A phenylalanine on a strand of the target, a virion structural protein from Sphingobium, offers a binder both an aromatic ring to lean on and a backbone to pair with. The starting nanobody uses its third binding loop, CDR3, to do both, while CDR2 meets nearby strands.

Target: MSFGAIINHPDGSRQFDTDHPALCLRGKGTLNQANSYQETPPGMGGYYLYAKFSYTGIAPMIAIRPNSCNAGMVKMNRTGNTFEYIFRLFRFSAGWSVQYWVFDLPTAPTSLVGTGDALVFWNDAGQVTFDSRFPPMKMVSSILPGKTYAVVPGTGAAYRETVETDVDSLGNPIVIWRTEDGGFERDGETIAPRLYDTFDHYYSPNDIVFTPSFFYVDVTNV

Starting nanobody: QVQLVESGGGLVQAGGSLKVSCAASGRTFSKYVLAWFRQAPGKEREFVSGIDTKGYTYYADSVKGRFTISRDNTKNTVSLQMDSLKPEDTAVYYCAATTNSTGRYDSPGEYDYWGQGTQVTVSS

The predicted pose of the binder on its target:
């Protein structure tokens, strides 16, 4: 026997239905200096700051909320059902942090404790498709006052390559290729990529502009 | 290379306002990240405010909402407008610069060039 129900947010957008599982909160935490490490990539000067966390689940989506920093998800490693998310800190204060939330299928394991009264839906195979004790992922197209937001970032730092002309000490024309890199930064509730890391080189890589895809989620009280 | 010279310090009563400025020499001013630090007697130098090459600004929590940093790349200056001054703002204010646009922006060790400082004194 099959049953169906559809529940929408108050604004009319789809929240979930009984036949199609919605992503819900299965993990959360905070990255800060205690979770960080430095690396010097081969052939580069100085140290770069990274932070990472791991999560075991099925099909996770990660939302982030940077504080006093610029952070980009530069790599995701997967071993079996364990996902390791690696962030580079491009600019930061001593008190920096990145809050994160992991949304996954309702059947994914979690150490979180559900809250409130339970309303639970199952599909015909007996799998949970909704559990009211775990907040769903609430994607939004715009931010509103009084709410708290995070972004689900695409993998990869934002970057841009540009070309300049200049002259050397002898007056000969030269071409300078410039690379700028960056991750996500928050000002109030606006979270967007911002380019910082700049270096020059004298040979042309493949010219590209890259900005990771992202969208906002409402994490108010999550 | 850049040489930095601060000006505009002085004595002001609590609740008052003061503007300090930093003049830079050098061809490449627009490529510097600029910051103000301050050092009170017996204390370590602390971050006050910064402004990067694209005009984005950063503030220490203790001054946010009261201080405003700005830069003028045509005059090679960075300025700090200080409003609602308090006695605890009394310090020598230093201008600092680096070409490194990444890393920890509130650490003095991230900045390569420094001015000699200008005294700001806030009387109660």
């Amino acid at each position: 026997m099959s049953f169906g129900a559809i529940i929408n947010h108050p604004d009319g957008s789809r929240q979930f239905d009984t036949d199609h599982p919605a992503l819900c909160l299965r993990g959360k935490g905070t990255l800060n200096q205690a979770n960080s490490y430095q690396e010097t990539p081969p052939g580069m000067g100085g140290y770069y700051l990274y932070a990472k966390f791991s999560y075991t689940g099925i099909a996770p989506m990660i939302a982030i909320r940077p504080n006093s920093c610029n952070a980009g998800m530069v790599k995701m490693n997967r071993t079996g059902n364990t996902f390791e998310y690696i962030f580079r800190l491009f600019r930061f204060s001593a008190g920096w942090s990145v809050q994160y939330w992991v949304f996954d299928l309702p059947t994914a394991p979690t150490s979180l404790v559900g809250t409130g009264d339970a309303l639970v839906f199952w599909n015909d195979a007996g799998q949970v498709t909704f559990d009211s004790r775990f907040p769903p992922m609430k994607m939004v197209s715009s931010i509103l006052p009084g709410k708290t937001y995070a972004v689900v970032p695409g993998t990869g730092a934002a970057y841009r390559e540009t070309v300049e002309t200049d002259v050397d000490s002898l007056g000969n024309p030269i071409v300078i290729w410039r690379t700028e890199d960056g991750g996500f930064e928050r000002d109030g509730e606006t979270i967007a990529p911002r380019l910082y890391d700049t270096f020059d080189h004298y040979y042309s890589p493949n010219d590209i502009v890259f900005t990771p895809s992202f969208f906002y989620v409402d994490v108010t009280n999550v | 290379q850049v040489q930095l010279v601060e000006s505009g310090g002085g004595l002001v009563q609590a609740g008052g306002s003061l503007k300090v400025s930093c003049a830079a020499s050098g061809r490449t001013f627009s490529k510097y990240v600029l910051a103000w630090f301050r050092q009170a007697p017996g204390k370590e130098r602390e971050f006050v405010s910064g402004i990067d090459t694209k005009g984005y600004t950063y503030y220490a929590d203790s001054v946010k909402g009261r201080f405003t940093i700005s830069r003028d790349n045509t005059k090679n200056t960075v300025s700090l407008q200080m409003d609602s001054l308090k006695p605890e703002d009394t310090a020598v204010y230093y201008c600092a610069a680096t070409t490194n646009s990444t890393g920890r922006y509130d650490s003095p060790g991230e900045y390569d060039y420094w001015g000699q400082g200008t005294q700001v004194t806030v009387s109660s």

All structures and outcomes here are computed predictions, not laboratory measurements. Residues are numbered sequentially along each chain, without an antibody scheme.

## Design 1: T102→V and G103→Q

Under T102→V and G103→Q in CDR3, predicted binding is better. Valine keeps the backbone hydrogen bond to target R91 but gives up threonine's packing against F90, Y196 and D197. Glutamine loses glycine's backbone bond to target F90, retains the one to F92, and adds a side chain that lies against Y48 and F92 and bonds to the Y47 backbone. That extra reach may explain the gain, although neither edit is tested alone. This design becomes the current lead.

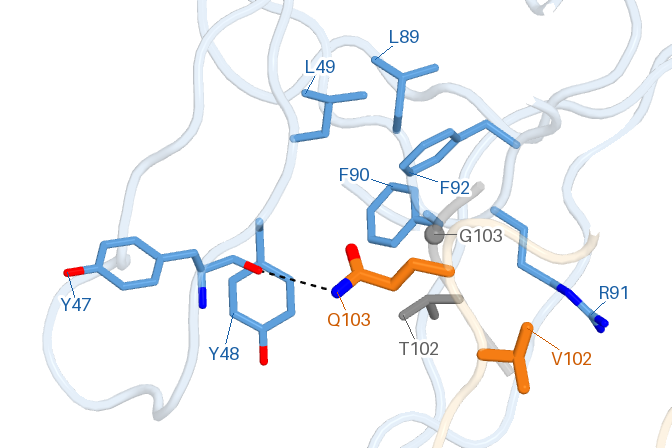
G103→Q and T102→V near target Y47, Y48 and F92, with old side chains gray, new ones orange and target residues blue. Throughout, dashed lines are the polar contacts of just the one model drawn; the text goes by what most predictions agree on, which may be fewer bonds.

## Design 2: Y56→N and Q103→F

The variant with Y56→N and Q103→F falls far below the current lead in predicted binding. In the lead, binder Y56 rests against target R194, and binder Q103 bonds to the target's Y47 backbone. Asparagine offers less surface, and a phenyl ring cannot make that bond. Either could matter, but the variant cannot be placed reliably.

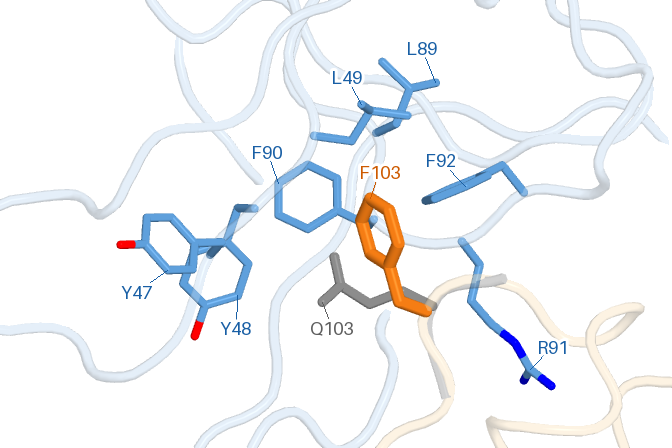
Q103→F laid onto the earlier design's pose, beside target Y47, Y48 and F92.

## Design 3: K54→S and V102→T

Relative to the current lead, K54→S and V102→T are predicted to strongly disfavor complex formation. No dependable pose emerges. Binder K54 forms a salt bridge with target E180 in the lead, despite the like charge of nearby R160. Serine cannot replace that bridge, a plausible cost, though the return to threonine may contribute.

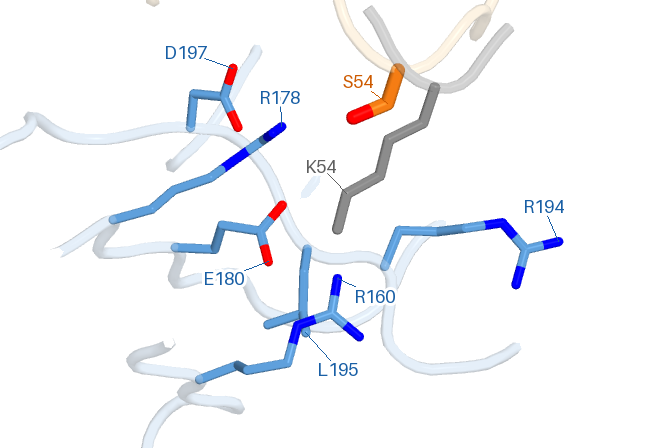
K54→S among target R160, E180 and D197.

## Design 4: Y58→G and S101→L

Once Y58→G and S101→L are introduced, the modelled interaction weakens sharply, and its geometry becomes uncertain. Glycine removes a tyrosine that touches target R91 and Y196 and hydrogen-bonds to the latter. Leucine lacks the hydroxyl of binder S101, which bonds to the target backbone at D197 and T198. Both loops may therefore lose support.

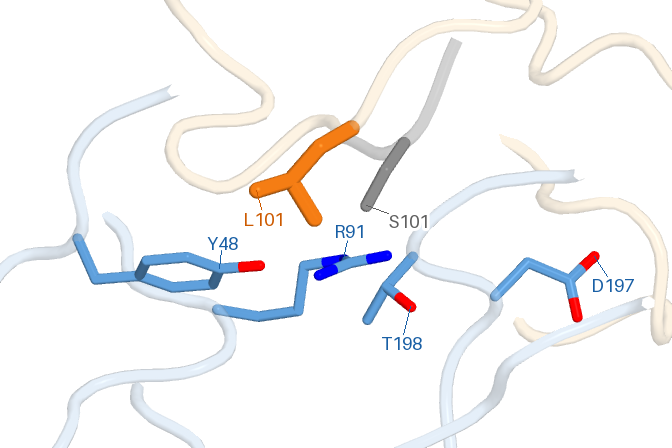
S101→L near target Y48, D197 and T198.

## Design 5: Y56→D and Y58→L

With Y56→D and Y58→L, the nanobody's predicted grip loosens greatly. The lead's two CDR2 tyrosines cover target R194, R91 and Y196, and aromatic rings suit the flat faces of arginine and tyrosine. Losing both rings is a likely cause, but there is no trustworthy structure to show it.

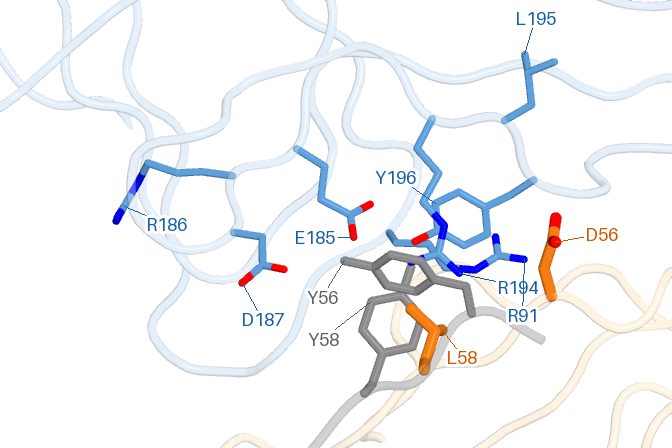
Y58→L and Y56→D beside target R91, R194 and Y196.

## Design 6: S101→Q and V102→D

Taken together, S101→Q and V102→D amount to a predicted loss for binding. Glutamine trades serine's bonds to target D197 and T198 for a backbone bond to R91. Aspartate keeps valine's backbone bond to target R91 but forms no salt bridge with it. Binder K54 gains a bridge to target D197, apparently too little compensation.

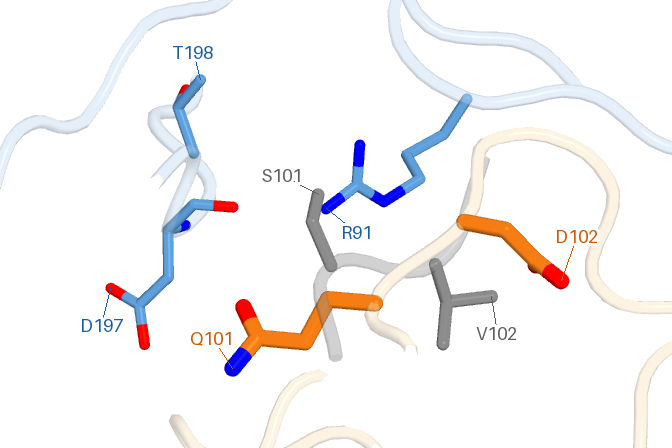
S101→Q and V102→D near target R91, D197 and T198.

## Design 7: Y56→V and Y105→V

Under Y56→V and Y105→V, computed binding is far worse, with no credible placement. In the lead, binder Y105 pairs its backbone with target F92 and nestles against F92 and S93, while binder Y56 meets target R194. Valine could preserve backbone pairing but is probably too short to replace these rings.

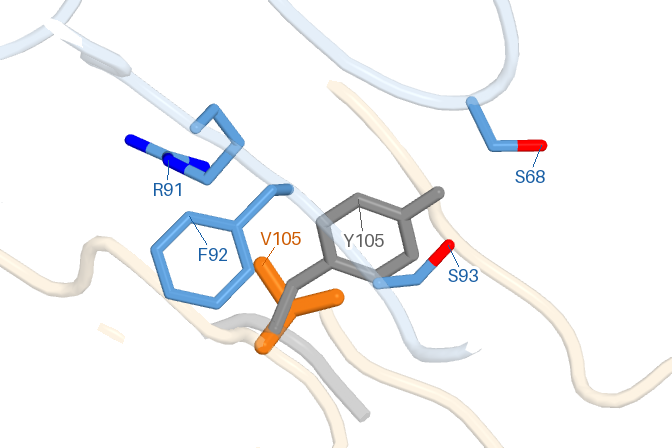
Y105→V beside target R91, F92 and S93.

## Design 8: R27→K and S101→Y

The variant with R27→K and S101→Y outperforms the current lead in predicted binding. Tyrosine gives up serine's bonds to target D197 and T198, keeps contact with T198, and reaches Y48 and the F90 backbone, where it makes a hydrogen bond. Binder position 27 in CDR1 only grazes the target before and after, so tyrosine is the likelier contributor, though this is not isolated. Both edits carry forward.

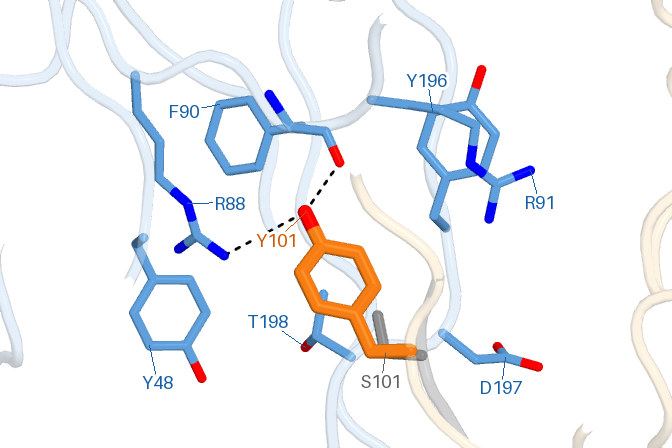
S101→Y among target Y48, F90 and T198.

## Design 9: K27→H and Y105→Q

Relative to the current lead, K27→H and Y105→Q are expected to disfavor the complex heavily. The new contacts cannot be assigned. Binder K27 merely brushes target V167 in the lead, whereas Y105 lies along target R91, F92 and S93, so suspicion falls on the missing ring.

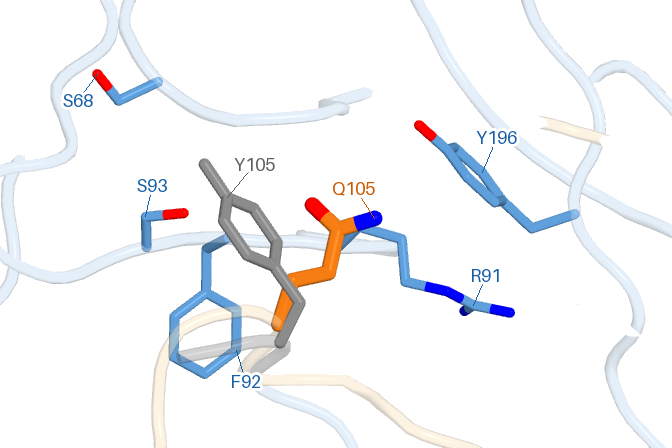
Y105→Q near target R91, F92 and S93.

## Design 10: K31→H and V102→Q

Once K31→H and V102→Q are introduced, the predicted interaction weakens greatly. In the current lead, binder K31 forms salt bridges with target E164 and D166, although it sits near positive R178. Histidine instead touches target I176 and F199. Glutamine loses the backbone bond to target R91, which also loses its contacts with binder D52 and Y58. The new packing seems a poor exchange for these interactions.

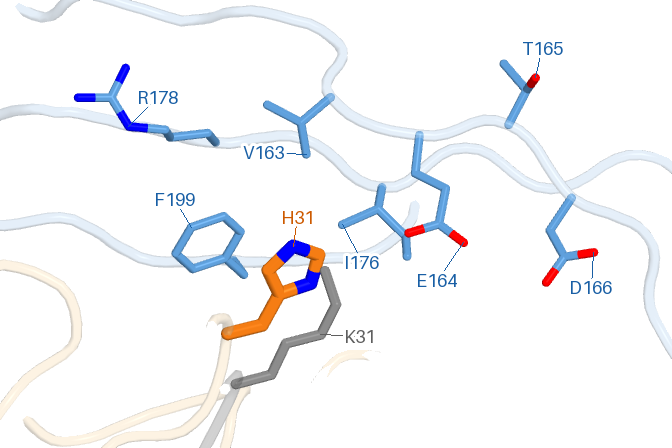
K31→H among target E164, D166, I176 and F199.

## Design 11: T53→N and Y58→N

With T53→N and Y58→N, the modelled grip tightens. Binder N53 preserves threonine's hydrogen bond to target D197. Binder N58 replaces tyrosine's packing and its bond to target Y196 with a bond to R91, whose side chain is a natural partner for an amide oxygen. However, target R91 loses its salt bridge with binder D52 and its bond to binder V102, so the contacts do not fully explain the gain. Both edits join the current lead.

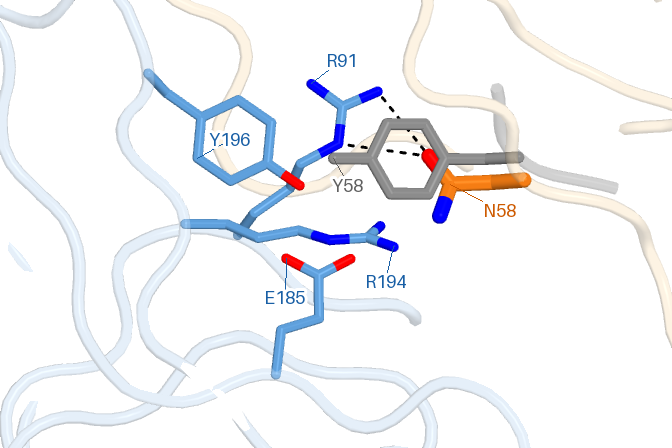
Y58→N beside target R91 and Y196.

## Design 12: N58→Y and Q103→D

The pairing of N58→Y and Q103→D is a large predicted loss for binding. Tyrosine bonds to target Y196 in place of R91. Aspartate retains glutamine's contacts with target F92 but loses the bond to the Y47 backbone, plausibly because its side chain is shorter and lacks a donor. Since the design also undoes an accepted edit, the cost cannot be apportioned.

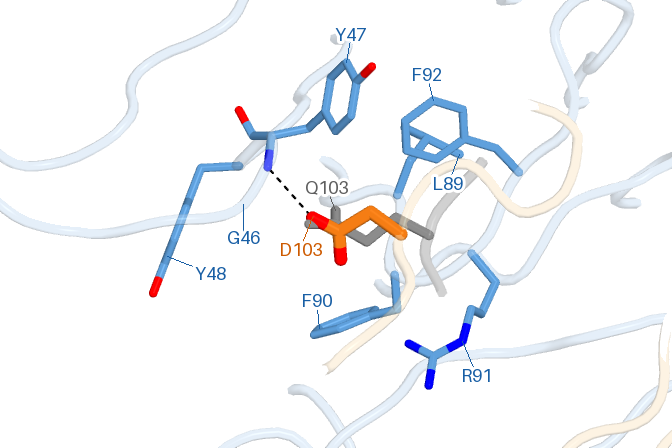
Q103→D near target Y47, Y48 and F92.

## Design 13: R104→Y and Y105→Q

Under R104→Y and Y105→Q, predicted binding is much worse. Binder Y104 keeps arginine's contacts with target F92 and A94 and adds S93. Binder Q105 keeps the backbone pairing with target F92 and bonds to S93, but no longer packs against either. The bond from binder N58 to target R91 also disappears. This again suggests that the ring at 105 matters, though it is never removed alone.

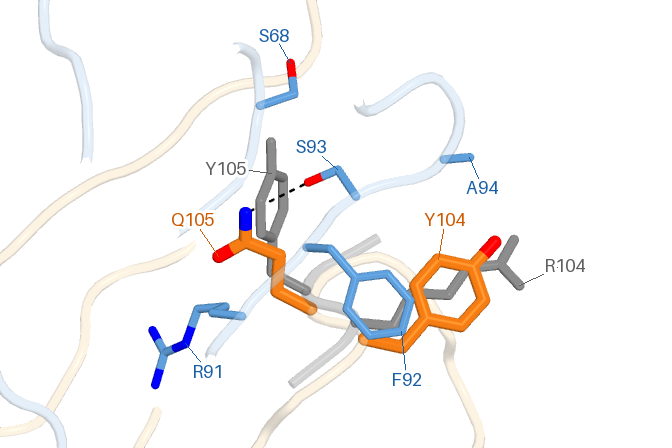
Y105→Q and R104→Y beside target F92, S93 and A94.

## Design 14: V102→T and Q103→G

The variant with V102→T and Q103→G trails the current lead by a wide margin in computed binding. Threonine sits more closely against target F90 than valine does, and glycine regains its F90 backbone bond. Yet glutamine's contacts through its side chain with target Y47 and F92 vanish, and binder Y101 loses its bond to target F90 and its packing against T198. These neighboring loop positions appear to work together.

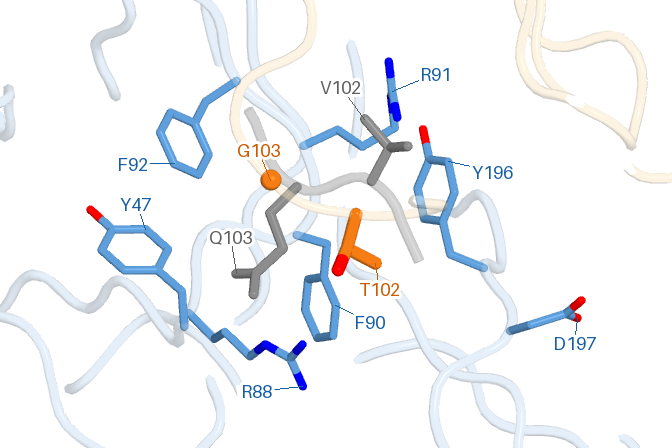
Q103→G and V102→T near target Y47, F90 and F92.

The best design overall is design 11, which carries R27→K, T53→N, Y58→N, S101→Y, T102→V and G103→Q. It is predicted to bind far better than the starting nanobody, with moderate confidence in the modelled interface.

Final nanobody: QVQLVESGGGLVQAGGSLKVSCAASGKTFSKYVLAWFRQAPGKEREFVSGIDNKGYTNYADSVKGRFTISRDNTKNTVSLQMDSLKPEDTAVYYCAATTNYVQRYDSPGEYDYWGQGTQVTVSS

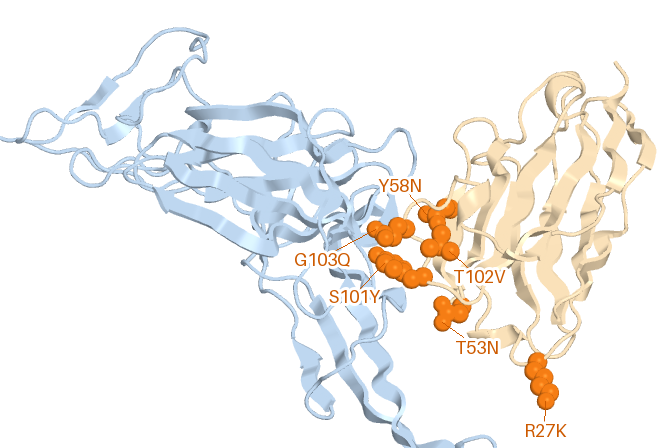
The final complex, with the target pale blue, the binder pale orange and side chains that differ from the start as orange spheres.

Against this target, the predictions favor a CDR3 whose backbone pairs with target F92 at binder positions 103 and 105. Around that anchor, they favor tyrosine at 101 to span target Y48, F90 and T198, valine at 102, glutamine at 103 to reach the target's Y47 backbone, and tyrosine at 105 to cover target R91 through S93. Binder R104 and D106 extend the contact to target A94.

In CDR2, they favor asparagines at 53 and 58 for hydrogen bonds to target D197 and R91, a positive charge at 54 for target E180 and D197, and an aromatic ring at 56 against target R194 and Y196.

The changes to avoid are removing the binder's rings at 56 or 105, replacing its lysines at 31 or 54, placing aspartate or glutamine at 102, and exchanging Q103 for glycine, aspartate or phenylalanine. Because every edit is tested with a partner, each of these single-position preferences remains an inference.